User: GerMN domain-containing protein presents a site made of loops, where charged, polar and greasy groups lie side by side. How can a nanobody suit that mixture?

Target: MGCCQGALEQLILGPQNSKDLHAVLTSDMKIEKLTPLADTVNVSLKHSDWEPKALVPAEMMEALVLTLTEATGLPQVRVVMNGDDSFLDSEQRSYDRPVTRPAYVNTLSR

Starting nanobody: QVQLQESGGGLVQAGGSLRLSCAASGTTVSSHIMGWYRQAPGKEREFVAAIFTNGNTLYADSVKGRFTISRDNAKNTVYLQMNSLKPEDTAVYYCAVIEPPDGLPPGEKYWGQGTQVTVSS

Predicted starting complex, target first:
């Protein structure tokens, strides 16, 4: 798990899904690690100037969950930010457990 | 059914302190992420503080260092200790259960009735 994170991402997602995923991330954020395990894709994000527990854009988190569940076929995403799952998005939603698509988002997803 | 009842608000001079309480029924505060929000006249509700199930806390920048969220699991109660109060802190304060994205839609959180905090200059 410690080598070639970009190559592993491409292998898991494919080139189009990898491109789509990076397009939804803010410019100061990177995927550090991506690990499908059982029914969950685990994603570790790194934010270069993130102060601990800052709110993250809800739109970005929604797009992240939708992109990963569609690309992997797995129903759940577990997100950590700089090694920490004690954060909220800008709609004050939590991510300290694996999450699925919200029911109301299914009408908005592609 | 989850019910949240806020108390402890009031009128206080700038620089003063208040402690708000949020008594919960129909749920256990330690099994949820609990939060405090506030709404000033003519403004939308804004996030103030959260306490996670593992005890980690999160604060809005405007209240860091002045406000402390805590809980007492035996009393099934969440607290907001507000120190160094400013007139800008004047608002109705609400307790809420914070949900993951696969819960209630935005704007439909479970809220208490609120408690008024007024900080005079």

Advisor: It must cover greasy surface while giving buried polar groups partners. Every structure and effect here rests on computed predictions, not measurements. Numbering runs sequentially along each chain, and all mutations are in the binder.

User: In CDR3, Ile98 touches target Leu88, and Glu99 pairs backbones with target Ser94. Does the nanobody bind better with leucine in place of Ile98 and serine in place of Glu99?

Advisor: No, predicted binding is far worse, with no reliable placement. Leucine's different branching may fit poorly, though either mutation could be responsible.

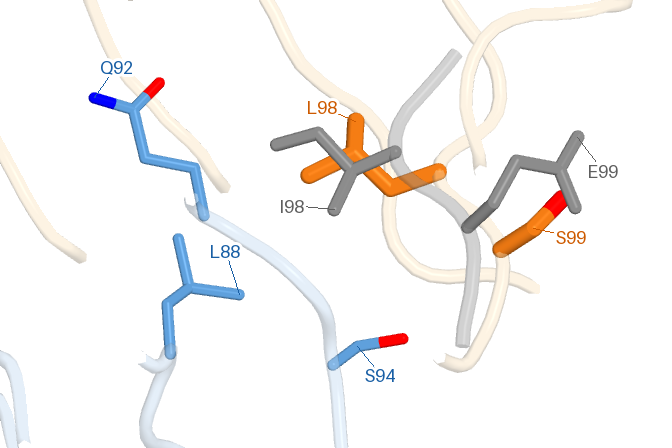
Leucine in place of Ile98 and serine in place of Glu99 near target Leu88 and Ser94, with old side chains gray, new orange and target residues blue. The close-ups each come from a single predicted structure, whose polar contacts are dashed; the text counts only contacts that most of the models share.

User: Binder Asp102 hydrogen-bonds to target Thr100. Do serine in place of Asp102 and arginine in place of Glu99 improve the binder?

Advisor: It appears not; predicted binding worsens sharply, and docking becomes uncertain. Removing two acids near target arginines may be costly.

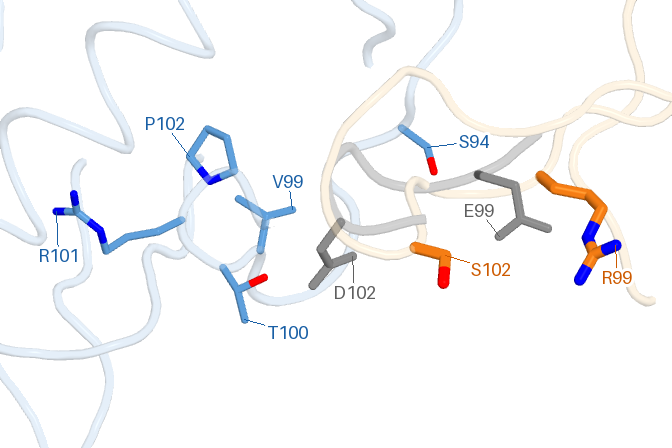
Serine in place of Asp102 and arginine in place of Glu99, near target Ser94 and Thr100.

User: Binder Pro100 grazes target Arg93, Ser94 and Val99. Would serine in place of Pro100 and threonine in place of Ile98 destabilise the complex?

Advisor: Yes, likely severely. No dependable arrangement emerges, perhaps because CDR3 loses both stiffness and greasy surface.

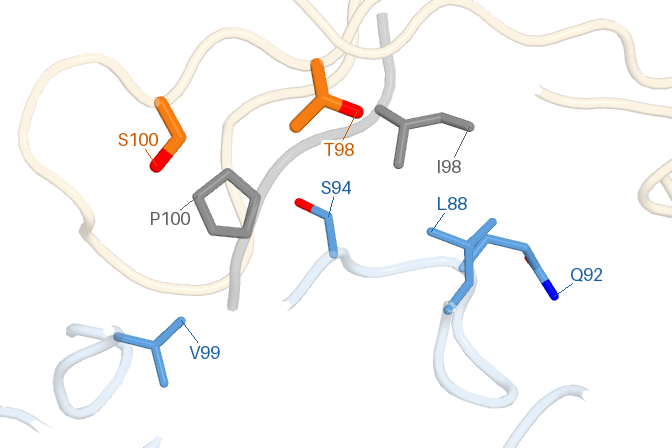
Serine in place of Pro100 and threonine in place of Ile98, overlaid on the template pose near target Leu88.

User: In CDR3, Leu104 has no steady partner, while Pro106 touches target Tyr104. Is binding better with lysine in place of Leu104 and leucine in place of Pro106?

Advisor: No, it is predicted to be about the same, so the template stays. The lysine finds no partner and the leucine brushes target Glu91 and Arg93, suggesting the tyrosine contact is dispensable.

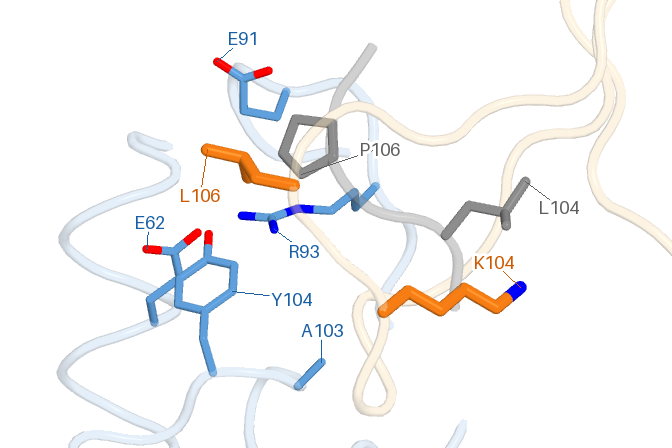
Lysine in place of Leu104 and leucine in place of Pro106, near target Arg93 and Tyr104.

User: In CDR2, Phe52 covers target Ser86, Phe87 and Leu88, while Thr57 lacks a consistent contact. Do leucine in place of Phe52 and arginine in place of Thr57 help?

Advisor: It appears not; modelled binding worsens. The leucine misses target Phe87, the arginine only skims target Lys53, and binder Asn56 releases target Ser86. New contacts from binder Ile33 and Thr53 apparently cannot compensate.

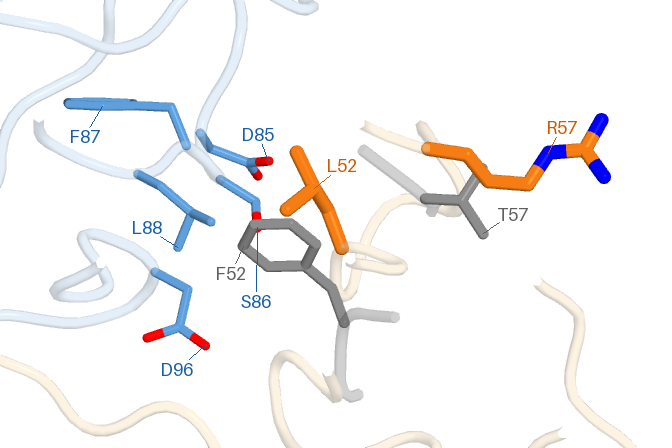
Leucine in place of Phe52 and arginine in place of Thr57, near target Ser86 and Phe87.

User: Would proline in place of Glu99 and serine in place of Asp102, the partners of target Ser94 and Thr100, destabilise the complex?

Advisor: Yes, it is likely destabilised, and its geometry is unclear. Serine may be too short to keep the aspartate's bonds, but its effect is not isolated.

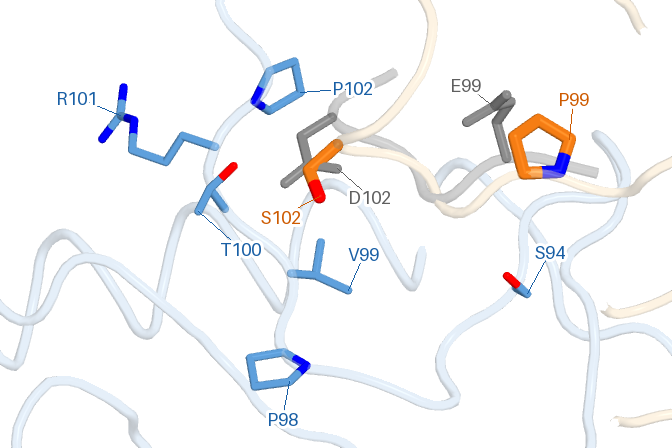
Proline in place of Glu99 and serine in place of Asp102, near target Ser94 and Thr100.

User: CDR2's Leu58 rests against target Lys53 and Leu88. Is binding better with glutamate in place of Leu58 and threonine in place of Pro100?

Advisor: No, it is predicted to be far worse, without a settled position. Charge beside the target leucine and a looser CDR3 could both hurt.

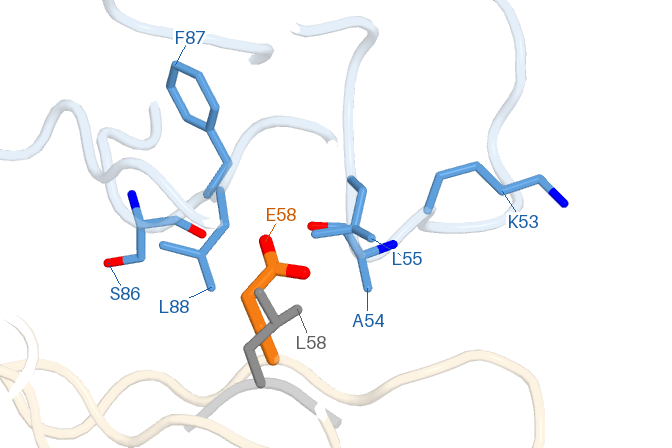
Glutamate in place of Leu58, near target Lys53 and Leu88.

User: Is the binder improved by asparagine in place of both Asp102 and Pro106, which meet target Thr100 and Tyr104 respectively?

Advisor: It appears not; computed binding weakens. Binder Asn102 only grazes the target, and Asn106 holds no contact. The lost hydrogen bonds may need aspartate's two accepting oxygens.

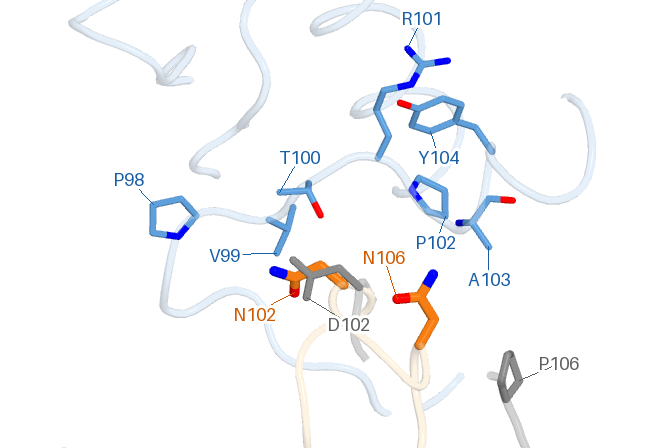
Asparagine in place of Asp102 and Pro106, near target Thr100 and Tyr104.

User: CDR1's Ile33 touches target Asp96. Would serine in place of Ile33 and lysine in place of Ile98 destabilise the complex?

Advisor: Yes, probably greatly. The new contacts are uncertain, but burying lysine against target Leu88 could be expensive.

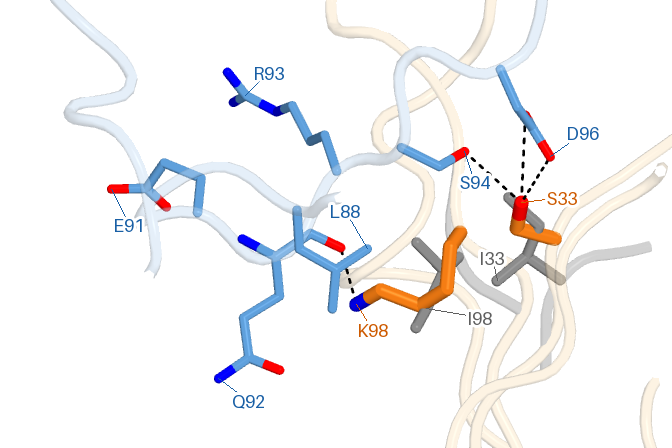
Serine in place of Ile33 and lysine in place of Ile98, near target Leu88 and Asp96.

User: Binder Asn56 hydrogen-bonds to target Ser86. Is binding better with glycine in place of Asn56 and aspartate in place of Leu58?

Advisor: No, the prediction is far worse, with no trustworthy fit. The pair plausibly sacrifices a hydrogen bond and hydrophobic cover together.

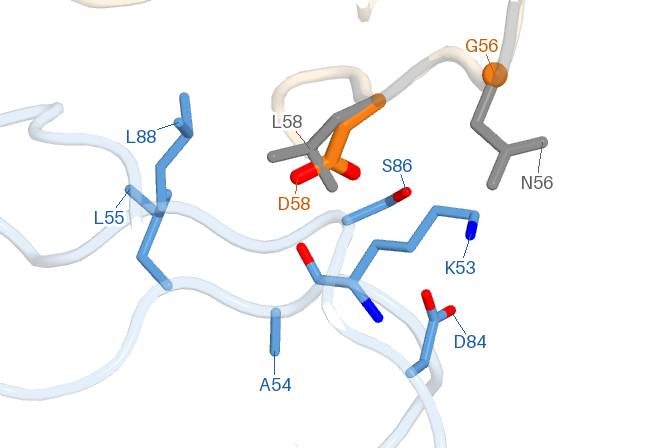
Glycine in place of Asn56 and aspartate in place of Leu58, overlaid on the template pose near target Ser86 and Leu88.

User: CDR2's Ala50 skims target Leu88, and CDR3's Lys109 skims target Gln92. Do valine in place of Ala50 and threonine in place of Lys109 help?

Advisor: It appears not; predicted binding worsens and placement is doubtful. Such light contacts do not explain the loss.

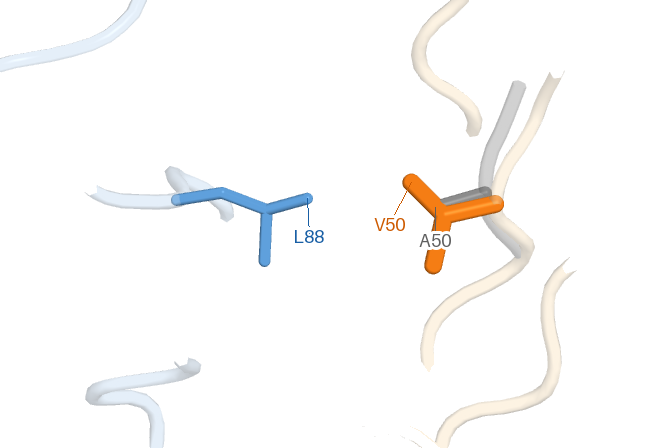
Valine in place of Ala50, near target Leu88.

User: Would alanine in place of Phe52, over target Phe87, and histidine in place of Glu99, beside target Ser94, destabilise the complex?

Advisor: Yes, likely by a lot, leaving no clear pose. Alanine presumably cannot replace the ring's broad packing.

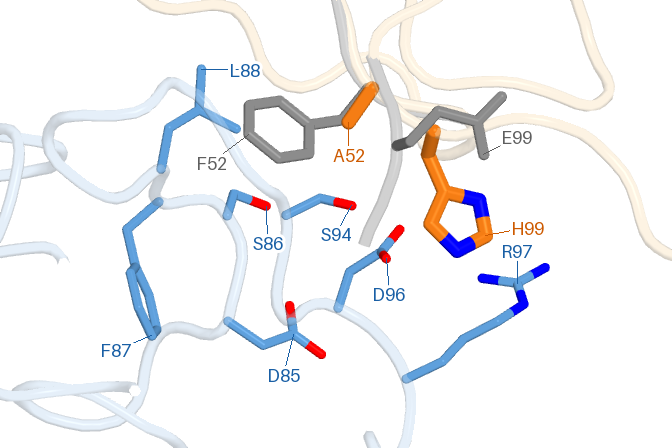
Alanine in place of Phe52 and histidine in place of Glu99, overlaid on the template pose near target Phe87 and Ser94.

User: CDR2's Asn54 brushes target Ser86. Is binding better with valine in place of Asn54 and asparagine in place of Pro100?

Advisor: No, modelled binding is far worse and the orientation unresolved. Each mutant lacking Pro100 fares badly, suggesting it shapes the loop, though it never changes alone.

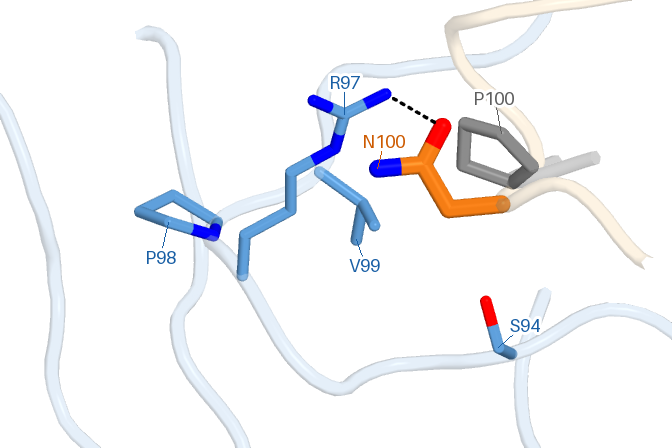
Asparagine in place of Pro100, near target Ser94 and Val99.

User: Do tyrosine in place of Leu58, beside target Leu88, and phenylalanine in place of Pro106, beside target Tyr104, improve the binder?

Advisor: It appears not; predicted binding falls steeply, with no convincing arrangement. Since position 106 tolerates leucine, crowding at 58 seems the likelier cause.

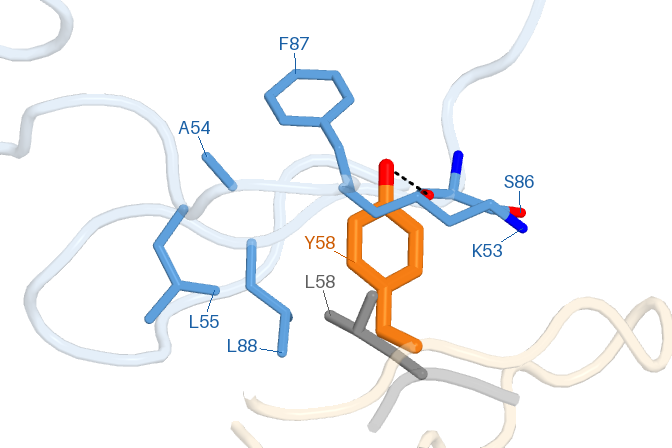
Tyrosine in place of Leu58, near target Lys53 and Leu88.

User: In CDR1, His32 lacks a steady partner, while Ile33 meets target Asp96. Would asparagine in place of His32 and valine in place of Ile33 destabilise the complex?

Advisor: No, it is likely stabilised, and this mutant becomes the template. Binder Val33 touches target Ser94, Thr53 hydrogen-bonds to target Asp96, and Ile98 reaches target Arg93, although framework Phe47 leaves target Gln92. The smaller valine may let the loops settle, but either mutation could contribute.

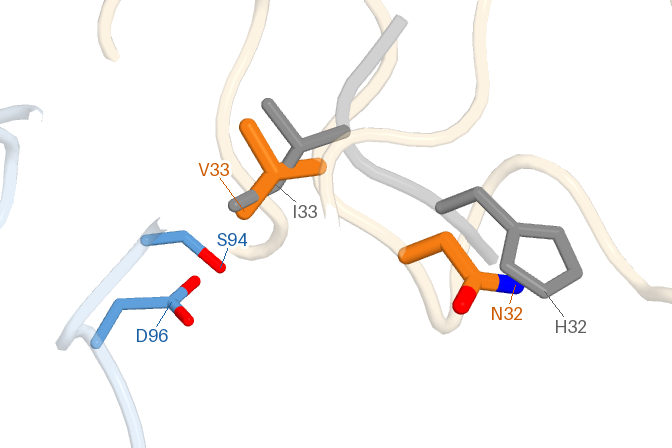
Asparagine in place of His32 and valine in place of Ile33, near target Ser94 and Asp96.

User: Binder Pro101 nestles against target Arg93, Tyr95 and Val99. Is binding better with aspartate in place of Pro101 and glycine in place of Ile98?

Advisor: No, it is predicted to be far worse, and no pose is secure. Removing two nonpolar side chains probably undermines CDR3's packing.

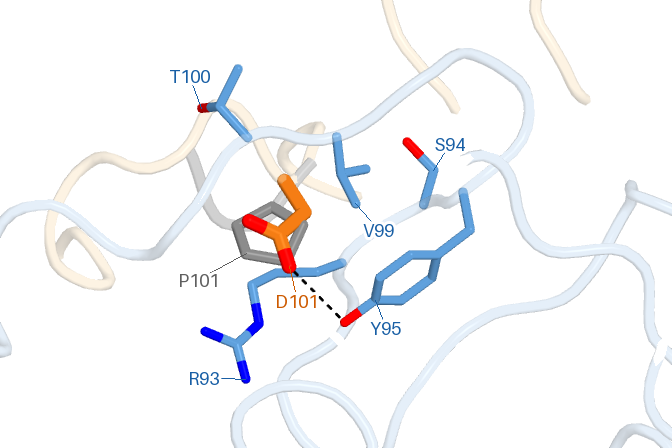
Aspartate in place of Pro101, near target Arg93, Tyr95 and Val99.

User: Binder Thr53 bonds to target Asp96, and Glu99 to target Ser94. Do histidine in place of Thr53 and proline in place of Glu99 help?

Advisor: It appears so; predicted binding improves, and both join the template. The histidine hydrogen-bonds to target Asp96 and lies against target Arg97. The proline keeps the backbone pairing, presumably through its carbonyl, and may stiffen CDR3. Its earlier setback may therefore reflect the accompanying serine or the different template.

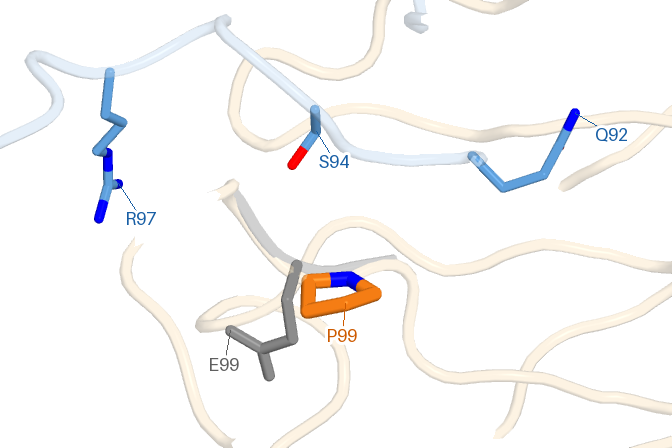
Proline in place of Glu99, near target Ser94.

User: Binder Leu58 now touches target Pro52, Lys53 and Leu88, while Asp102 holds target Val99 and Thr100. Would phenylalanine in place of Leu58 and tyrosine in place of Asp102 destabilise the complex?

Advisor: Yes, likely severely. Both rings find packing, but the binder shifts, losing its bonds to target Thr100 and framework Tyr37's bond to target Gln92. Added bulk seems a poor trade for them.

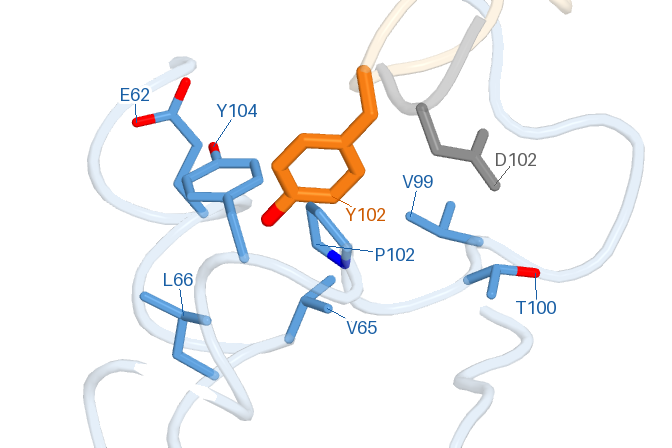
Tyrosine in place of Asp102, near target Val99, Thr100 and Pro102.

User: Binder Phe52 now also reaches target Asp96, and Tyr59 grazes target Lys53. Is binding better with valine in place of Phe52 and serine in place of Tyr59?

Advisor: No, computed binding is far worse. Valine misses target Phe87 and Leu88, and framework Asp61 loses its salt bridge to target Lys53. Both losses probably matter.

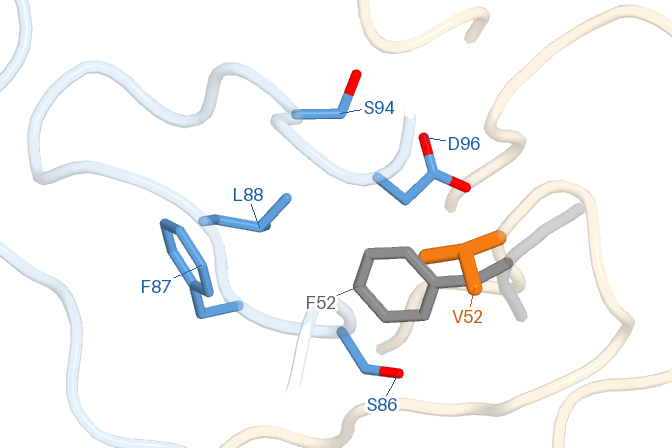
Valine in place of Phe52, near target Phe87 and Leu88.

User: Which design comes out best?

Advisor: The template carrying Asn32, Val33, His53 and Pro99, predicted to bind far better than the start, with a confidently modelled interface: QVQLQESGGGLVQAGGSLRLSCAASGTTVSSNVMGWYRQAPGKEREFVAAIFHNGNTLYADSVKGRFTISRDNAKNTVYLQMNSLKPEDTAVYYCAVIPPPDGLPPGEKYWGQGTQVTVSS

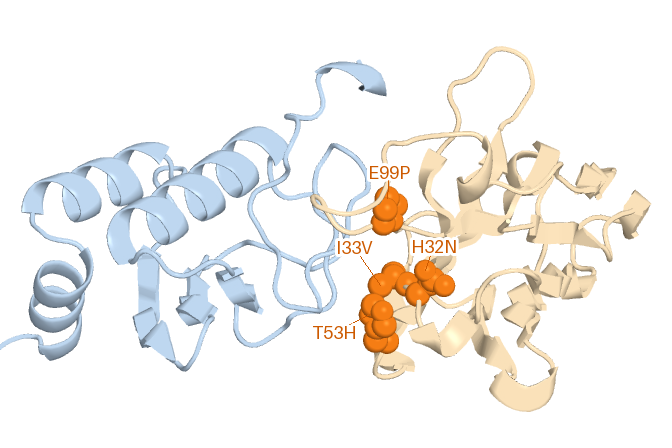
The final complex, with target pale blue, binder pale orange and mutated side chains as orange spheres.

User: What does this target want from a binder?

Advisor: The predictions favor hydrophobic cover for target Leu88, from aromatic Phe47 and Phe52 and aliphatic Leu58 and Ile98. In CDR3, they favor prolines at 99 to 101, backbone pairing with target Ser94, and Asp102 bonding to target Thr100. Around these, compact Val33 meets target Ser94, while polar binder residues Tyr37, His53, Asn56 and Asp61 partner target Gln92, Asp96, Ser86 and Lys53 respectively.

They argue against shrinking binder Phe52, putting acids or aromatic rings at 58, and replacing Ile98, Pro100, Pro101 or Asp102. Because the mutations come in pairs, each single-position preference remains an inference.